# Side-chain substitutions in a minibinder against a CdiI immunity protein

The starting design was a 90-residue minibinder directed at a CdiI immunity protein domain-containing protein from Bacteroidota. How it sat on this target was uncertain, because the prediction did not settle on a reliable arrangement of the two chains.

Target sequence, which may be one domain of the protein: MSLLITDLKKAEKILSEYSGGYSGEHLSAEDFHSDLVDRIKKLENGDESVIEDLWVWFAPTCQWDDFVGNIDLGERIFQRLNKIKNKASR

Starting binder sequence: QYNMSPEEFVEKLRRLAEQYRGGMSEETAKEAAKLDVELYGRSMGYKPLTDEQYDRVADRFVELAEGRPSAQEAAEQFAREVEETLRAAQ

The two are predicted to dock like this:
């Protein structure tokens, strides 16, 4: 969990430098950034219901890929989220 | 995301196959393929697959992405096989 939040905060900082575009239900990089900030805060406060949104956003071909494309960071975050999702299903 | 059409499913799979052929790790490709199948199944109203079935379709995705002449053909073949699997599980 702490490594995930560390990586998500790194992604948030990178995303903060982007503008415009669109992906899925997000109409701009600023729109995605606002949602990412919100979900990181909720996750820090123990609200793990946000994991599914993050899981989808950081999946290949989704928001992170479309707005930013930092493949190494995106893949690392997606794999951490996969482990959480798989553990929850067991 | 609940409104993924069959055509959108194939296009997401094509993009995923392209990224896998371009260097994405096998583990990431398998997890992303399972996510796409799960979201597609939810969109179409199919019953969820078992964990074992998801593992098998993930293995099949990477086989097709490696073995077919193009990402488009791999995606189309995989989507056909997934549809058959989902329908048979009803």
């Amino acid at each position: 969990m702490s490594l995930l939040i560390t990586d998500l905060k790194k992604a948030e900082k990178i995303l903060s430098e982007y503008s415009g575009g669109y992906s899925g239900e997000h109409l701009s990089a600023e729109d995605f950034h606002s949602d990412l900030v919100d979900r990181i805060k909720k996750l820090e406060n123990g609200d793990e219901s946000v994991i599914e949104d993050l899981w989808v956003w950081f999946a290949p071909t989704c928001q992170w890929d479309d707005f930013v494309g930092n493949i190494d960071l995106g893949e690392r975050i997606f794999q951490r989220l996969n482990k959480i999702k798989n553990k929850a299903s067991r | 995301q609940y409104n993924m059409s069959p055509e959108e499913f194939v296009e997401k799979l094509r993009r995923l196959a392209e990224q896998y052929r371009g260097g994405m790790s096998e583990e990431t490709a398998k997890e992303a393929a399972k996510l796409d199948v799960e979201l597609y199944g939810r969109s179409m109203g199919y019953k969820p697959l078992t964990d074992e079935q998801y593992d098998r379709v993930a293995d099949r995705f990477v086989e097709l992405a490696e073995g077919r002449p193009s990402a488009q053909e791999a995606a189309e073949q995989f989507a056909r096989e997934v549809e058959e699997t989902l329908r048979a599980a009803q």

All structures and effects on binding were computed, not measured. Each mutant carried one substitution in the binder and was compared with the working design, meaning the best design up to that point.

## Along the binder's first and second helices

The Glu38 to Lys mutation was predicted to leave affinity for the target about the same. It reversed a charge on helix 2, but neither version could be placed reliably on the target, so contacts offered no explanation. Glu38 stayed.

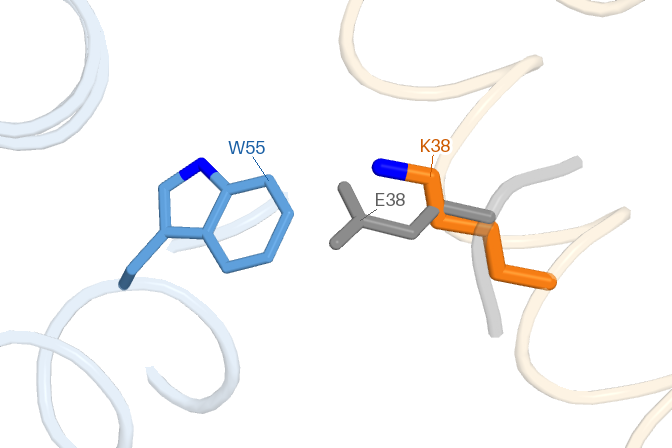
Binder Glu38 to Lys is shown with target Trp55, with the old side chain in gray, the new one in orange and the target in blue. The close-ups each come from a single predicted structure, whose polar contacts are dashed; the text counts only contacts that most of the models share.

In the Arg15 to Gln variant, the modelled interaction with the target was weakened. Glutamine kept this helix 1 position polar but gave up arginine's reach and positive charge. With the binding mode unresolved, the loss could not be traced to a particular partner.

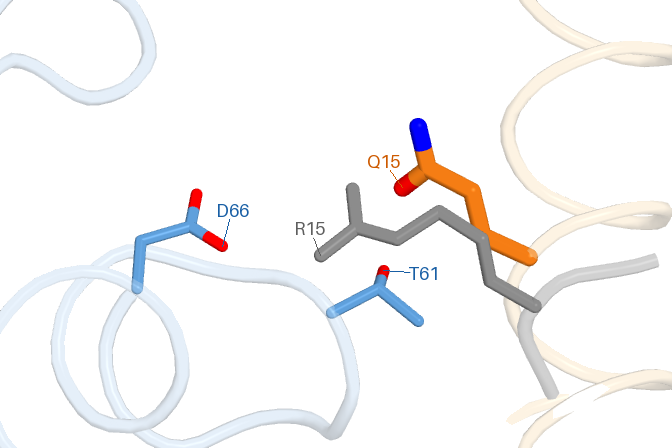
Binder Arg15 to Gln is shown with target Thr61 and Asp66.

As a result of changing Thr28 to Tyr, predicted affinity decreased. A large aromatic side chain replaced a small, branched one on helix 2. The bulk may have been hard to accommodate, although the binder's position was too uncertain to tell.

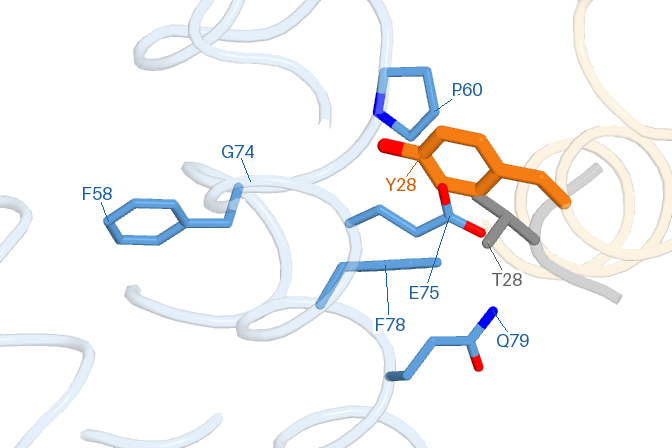
Binder Thr28 to Tyr appears with target residues including Pro60, Glu75, Phe78 and Gln79.

Computed binding by the Leu16 to Ala variant trailed that of the working design. Alanine suits a helix but offers much less nonpolar surface than leucine. Lost packing was a plausible cause, though neither structure was dependable enough to show it.

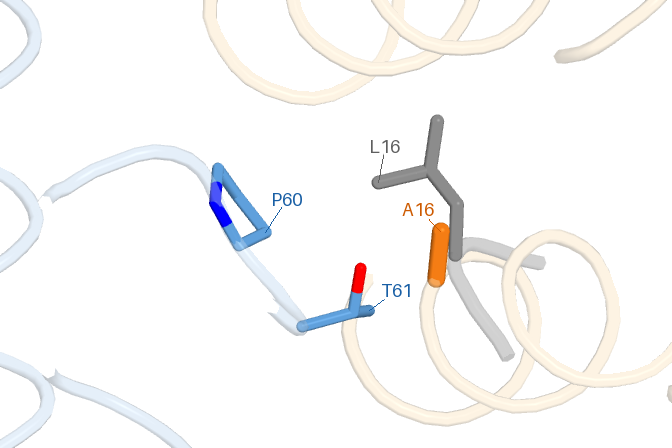
Binder Leu16 to Ala is drawn with target Pro60 and Thr61.

The Ala32 to Tyr mutation compromised predicted affinity. It added a bulky ring to helix 2, and the binder still lacked a well-defined seat on the target, leaving the cause open. The starting sequence remained the working design.

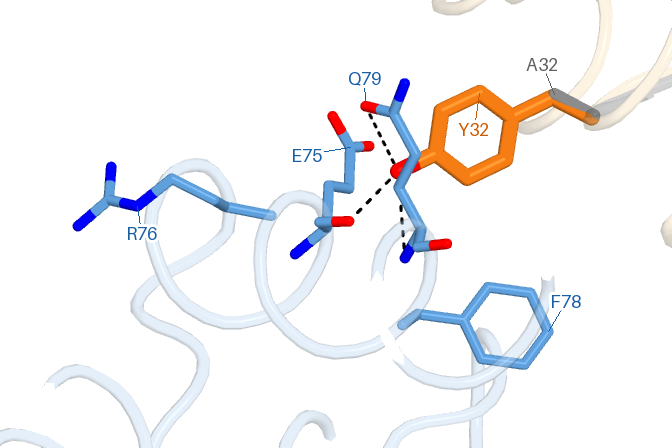
Binder Ala32 to Tyr is shown with target Glu75, Arg76, Phe78 and Gln79, with the old binder laid onto the new pose.

In the Glu31 to Gly variant, the predicted interaction was strengthened. The binder now took up a defined position, with Gly31 on helix 2 just grazing target Phe78 and Asn82. Glycine usually costs a helix some stability and has no side chain to contribute, so the benefit probably came from removing glutamate, whose bulk or charge may have kept the helix from approaching the target. Gly31 was carried forward.

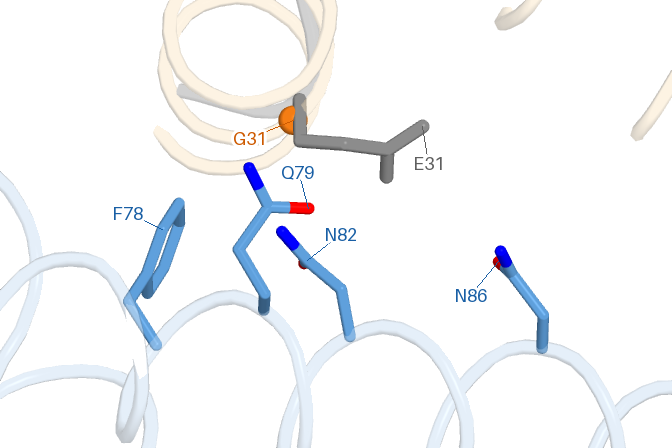
Binder Glu31 to Gly appears with target Phe78, Gln79, Asn82 and Asn86.

## Around the target's Pro60 and Thr61 loop

As a result of changing Ala32 to Val, computed affinity fell sharply. In the working design, Ala32 nestled against target Pro60 and Phe78, whereas the valine mutant no longer docked convincingly. Valine adds just two methyl groups, but they branch close to the backbone, where a snug interface may have had no room for them.

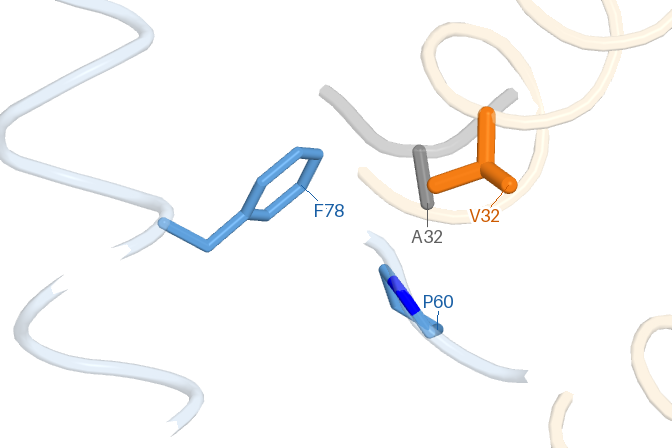
Binder Ala32 to Val is drawn with target Pro60 and Phe78.

Predicted binding by the Asp36 to Leu variant surpassed that of the working design. The aspartate on helix 2 had made no consistent contact with the target, and leucine only brushed target Thr61.

More changed elsewhere. Binder Lys12 traded a hydrogen bond to target Thr61 for packing against it, and binder Arg15 gained a salt bridge to target Asp65. Less favorably, binder Glu38 came near the similarly charged target Glu52. Replacing a carboxylate with a nonpolar, helix-friendly residue may therefore have helped indirectly, by adjusting how both helices sat. Leu36 joined Gly31 in the working design.

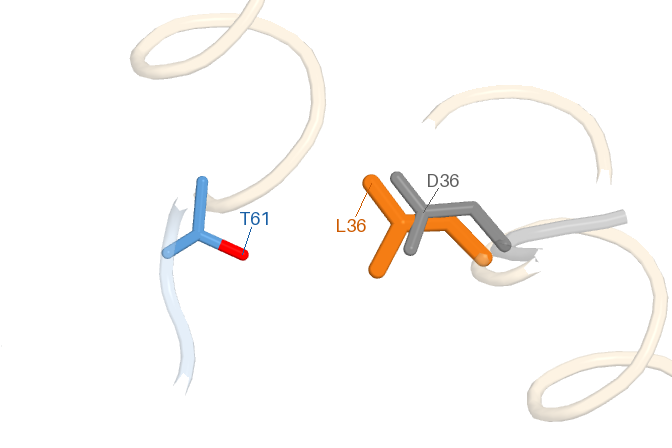
Binder Asp36 to Leu is shown with target Thr61.

The Gln19 to Asn mutation reduced modelled affinity. Gln19 on helix 1 had formed a hydrogen bond with target Asp65, which asparagine scarcely reached. Both side chains end in an amide, so the likely problem was length, asparagine being one methylene group shorter.

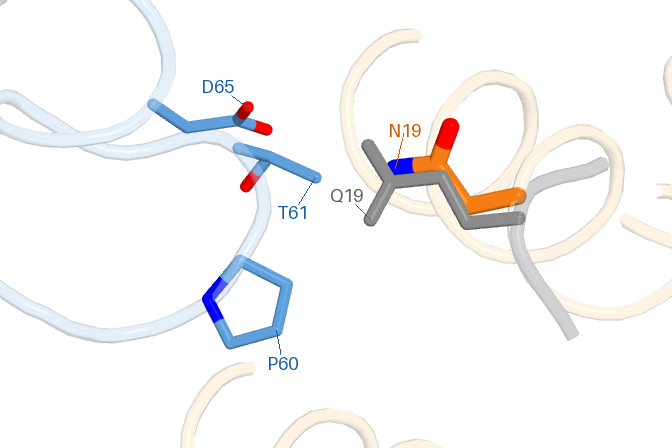
Binder Gln19 to Asn appears with target Pro60, Thr61 and Asp65.

In the Ala32 to Glu variant, the computed interaction was greatly weakened. Alanine's fit against target Pro60 and Phe78 gave way to an uncertain placement of the whole binder. Burying a charge against those nonpolar rings would be costly, but tyrosine and valine had also lost ground here, making excess size the simplest shared explanation.

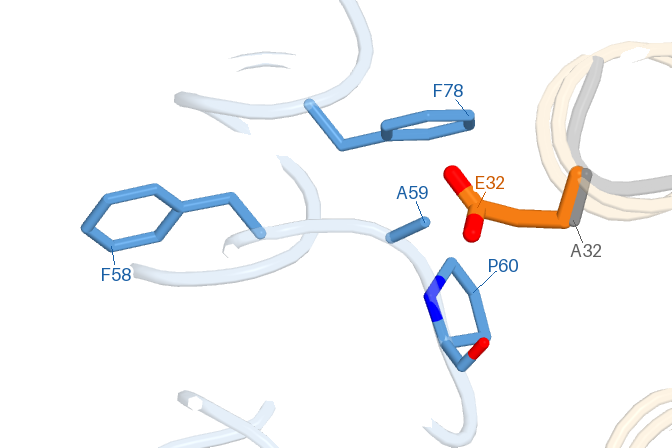
Binder Ala32 to Glu is shown with target Phe58, Ala59, Pro60 and Phe78, with the variant laid onto the earlier design's pose.

As a result of changing Lys12 to Arg, predicted affinity dropped steeply. Lysine on helix 1 had rested against target Thr61 and hydrogen-bonded to its backbone, and arginine did both as well. The contacts thus did not explain the loss. Even a substitution that conserved charge and partners could fare poorly.

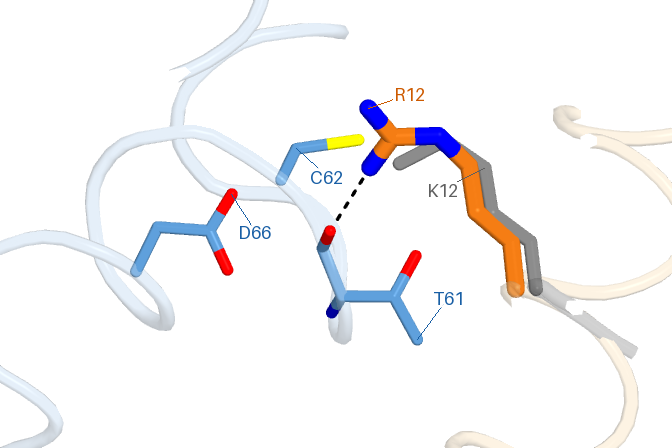
Binder Lys12 to Arg is drawn with target Thr61, Cys62 and Asp66.

## The target's nonpolar surface and its polar borders

Modelled binding by the Leu35 to Ser variant fell far behind that of the working design. From helix 2, leucine had lain against target Trp55, Ala59 and Phe78. With serine, the complex became poorly defined, probably because a small, polar side chain could not cover this hydrophobic patch.

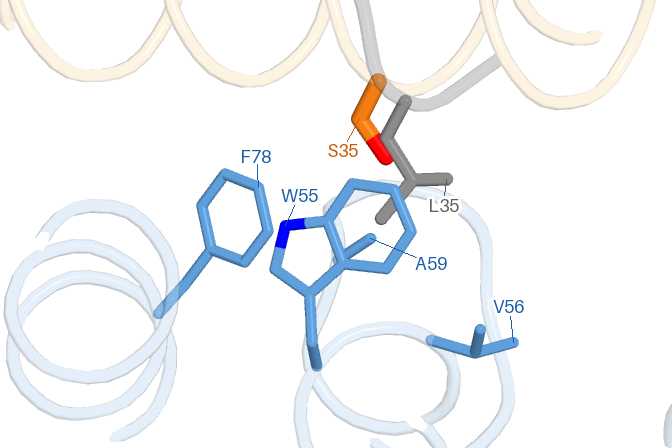
Binder Leu35 to Ser appears with target Trp55, Val56, Ala59 and Phe78.

The Leu16 to Pro mutation severely compromised predicted affinity. Leu16 had leaned on target Pro60, and the mutant found no clear binding position. Proline lacks the backbone amide hydrogen needed for helical hydrogen bonding and may have distorted helix 1. The earlier loss with helix-friendly alanine suggested that leucine's side chain mattered too.

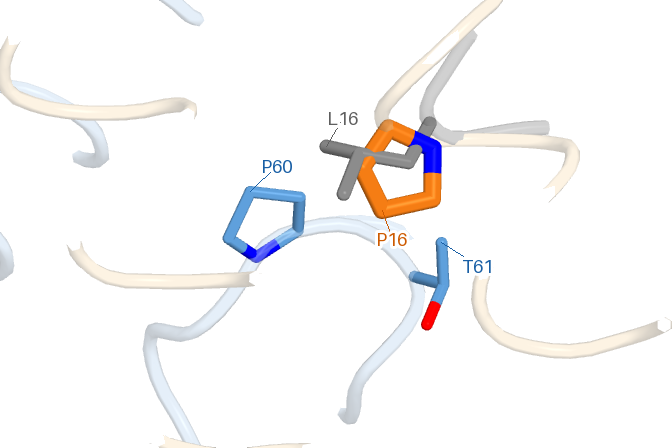
Binder Leu16 to Pro is shown with target Pro60 and Thr61.

In the Arg15 to Phe variant, the modelled interaction was much weaker. Arginine had formed salt bridges with target Asp65 and Asp66, while lying along target Thr61 and hydrogen-bonding to its backbone. A phenyl ring can supply neither the charge nor the hydrogen bond, which may be why this mutant could not be positioned with confidence.

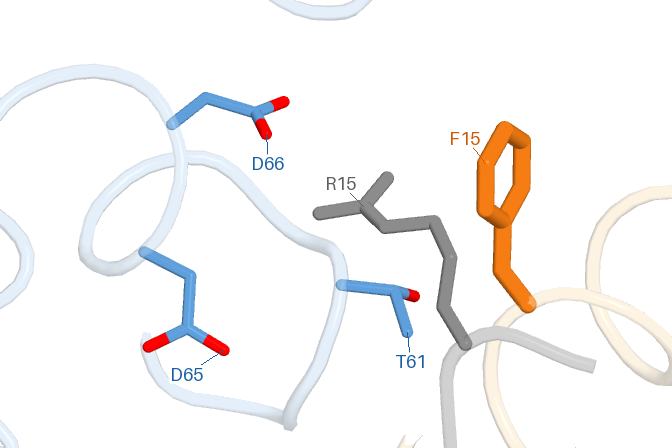
Binder Arg15 to Phe is drawn with target Thr61, Asp65 and Asp66.

After Lys34 was changed to Tyr, predicted affinity held. Lysine on helix 2 had made only glancing contact with target Asn86, and tyrosine found no lasting partner, consistent with a tolerant position at the rim. Binder Glu38 also ceased to lie close to target Glu52, without evident net benefit. The working design kept Lys34.

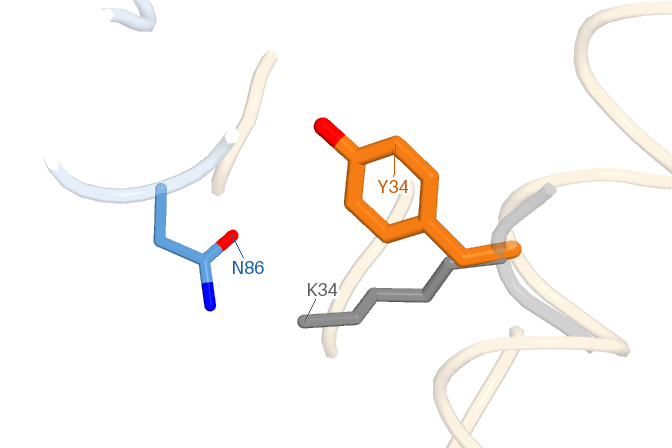
Binder Lys34 to Tyr appears with target Asn86.

Computed binding by the Arg15 to Gln variant, this time with Gly31 and Leu36 present, trailed that of the working design by a wide margin. Glutamine still lay against target Thr61 but lost the hydrogen bond to its backbone and the salt bridges to target Asp65 and Asp66. Taken with the phenylalanine result, this implied that neither polarity nor bulk could stand in for a long, positively charged side chain.

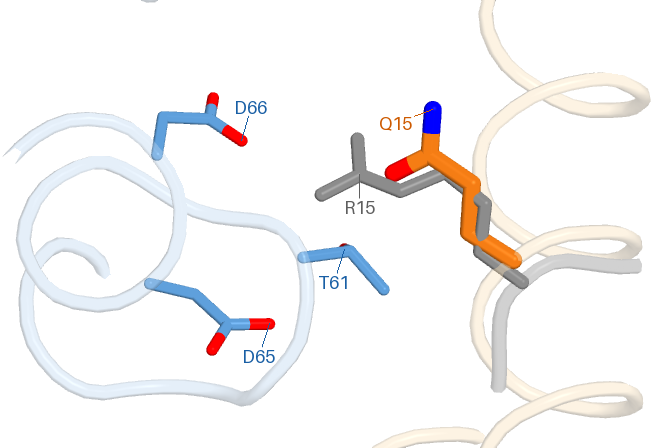
Binder Arg15 to Gln is shown with target Thr61, Asp65 and Asp66.

## Facing the target's Trp55 helix

The Glu38 to Met mutation boosted predicted affinity. Glutamate had rested on target Trp55 while holding its negative charge near target Glu52. Methionine kept the tryptophan contact without the repulsion, and its flexible, sulfur-containing chain is well suited to an aromatic surface.

Charge relief may not have been the whole reason, since the Tyr34 mutant had also shed that repulsion without gaining. Lysine at binder position 38 had not helped either, albeit in a design with no settled placement. Met38 was carried forward.

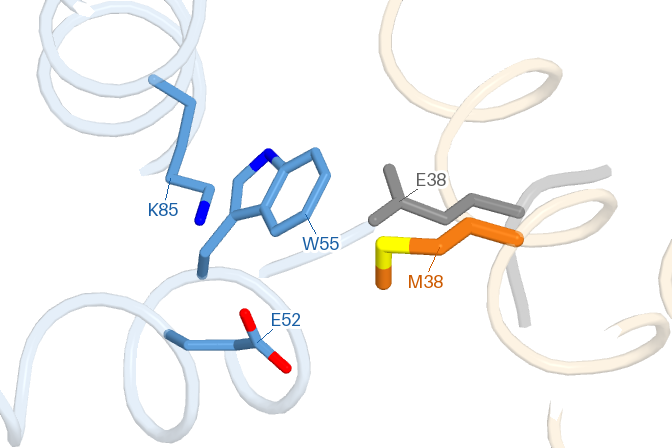
Binder Glu38 to Met is drawn with target Glu52, Trp55 and Lys85.

As a result of changing Leu35 to Ile, computed affinity increased. In the current working design, leucine touched target Trp55, Val56 and Ala59. Isoleucine, equal in size but branched nearer the backbone, kept these contacts and also reached target Phe78.

Elsewhere, binder Tyr2 gained packing against target Glu25. Binder Ser25 lost its hydrogen bond to target Glu75, binder Thr28 lost its packing against that same residue, and binder Ala32 no longer rested on target Phe78. A better fit to the hydrophobic patch may have outweighed those losses. Ile35 entered the working design.

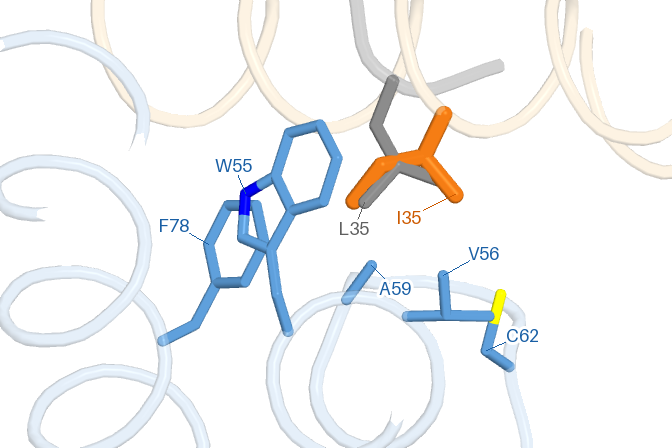
Binder Leu35 to Ile appears with target Trp55, Val56, Ala59, Cys62 and Phe78.

In the Ile35 to Arg variant, the predicted interaction was drastically weakened. Isoleucine had spanned target Trp55, Val56, Ala59 and Phe78, but with arginine the binder's location became doubtful. Small serine and large arginine had both fared badly here, suggesting that the site called for nonpolar character as well as a matching shape. Ile35 was retained.

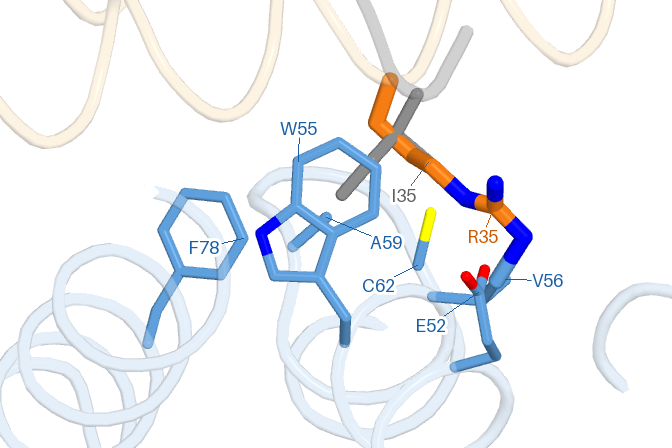
Binder Ile35 to Arg is shown with target residues including Glu52, Trp55, Val56 and Phe78.

## The interface as a whole

The best design overall combined Glu31 to Gly, Leu35 to Ile, Asp36 to Leu and Glu38 to Met. It was predicted to bind far better than the starting design, and its interface was modelled with confidence.

Final binder sequence: QYNMSPEEFVEKLRRLAEQYRGGMSEETAKGAAKILVMLYGRSMGYKPLTDEQYDRVADRFVELAEGRPSAQEAAEQFAREVEETLRAAQ

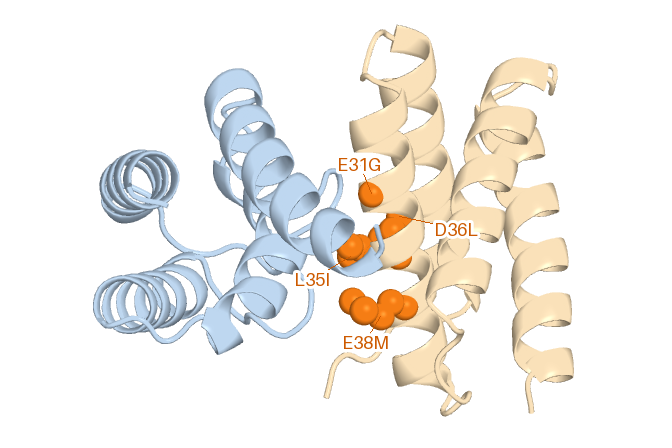
The final complex is shown with the target in pale blue, the binder in pale orange and the side chains that differ from the start as orange spheres.

The predictions favored a close-fitting nonpolar center, supplied largely by the binder's helix 2. Isoleucine was the best residue tried at binder position 35, covering target Trp55, Val56, Ala59 and Phe78, with binder Met38 beside it on the tryptophan. Small residues were preferred at binder positions 31 and 32, where the helix passed target Phe78 and Pro60. Leucine was favored over aspartate at binder position 36 despite little direct contact.

On helix 1, the predictions favored Leu16 against target Pro60, together with long polar side chains facing the target's acidic pair. Binder Arg15 formed salt bridges with target Asp65 and Asp66, binder Lys12 engaged target Thr61 and Asp66, and binder Gln19 hydrogen-bonded to target Asp65.

Around these, binder Thr28 met target Pro60, Phe78 and Gln79 and was preferred to tyrosine, while binder Lys34 hydrogen-bonded to target Asn86 but had earlier appeared replaceable. Other contacts were never varied, so their importance remained unknown: binder Tyr2 with target Gly24 and Glu25, binder Met24 with target Pro60, binder Leu39 with target Val56, and the salt bridge from binder Arg42 to target Glu52.

In the binder, the predictions argued against enlarging Ala32, putting a polar or charged residue at position 35, removing the charge of Arg15, shortening Gln19, replacing Leu16 with alanine or proline, or exchanging Lys12 for arginine. Overall, they favored keeping acidic side chains away from positions 31, 36 and 38, fitting nonpolar ones to the target's Trp55 and Phe78, and presenting positive charge to its Asp65 and Asp66.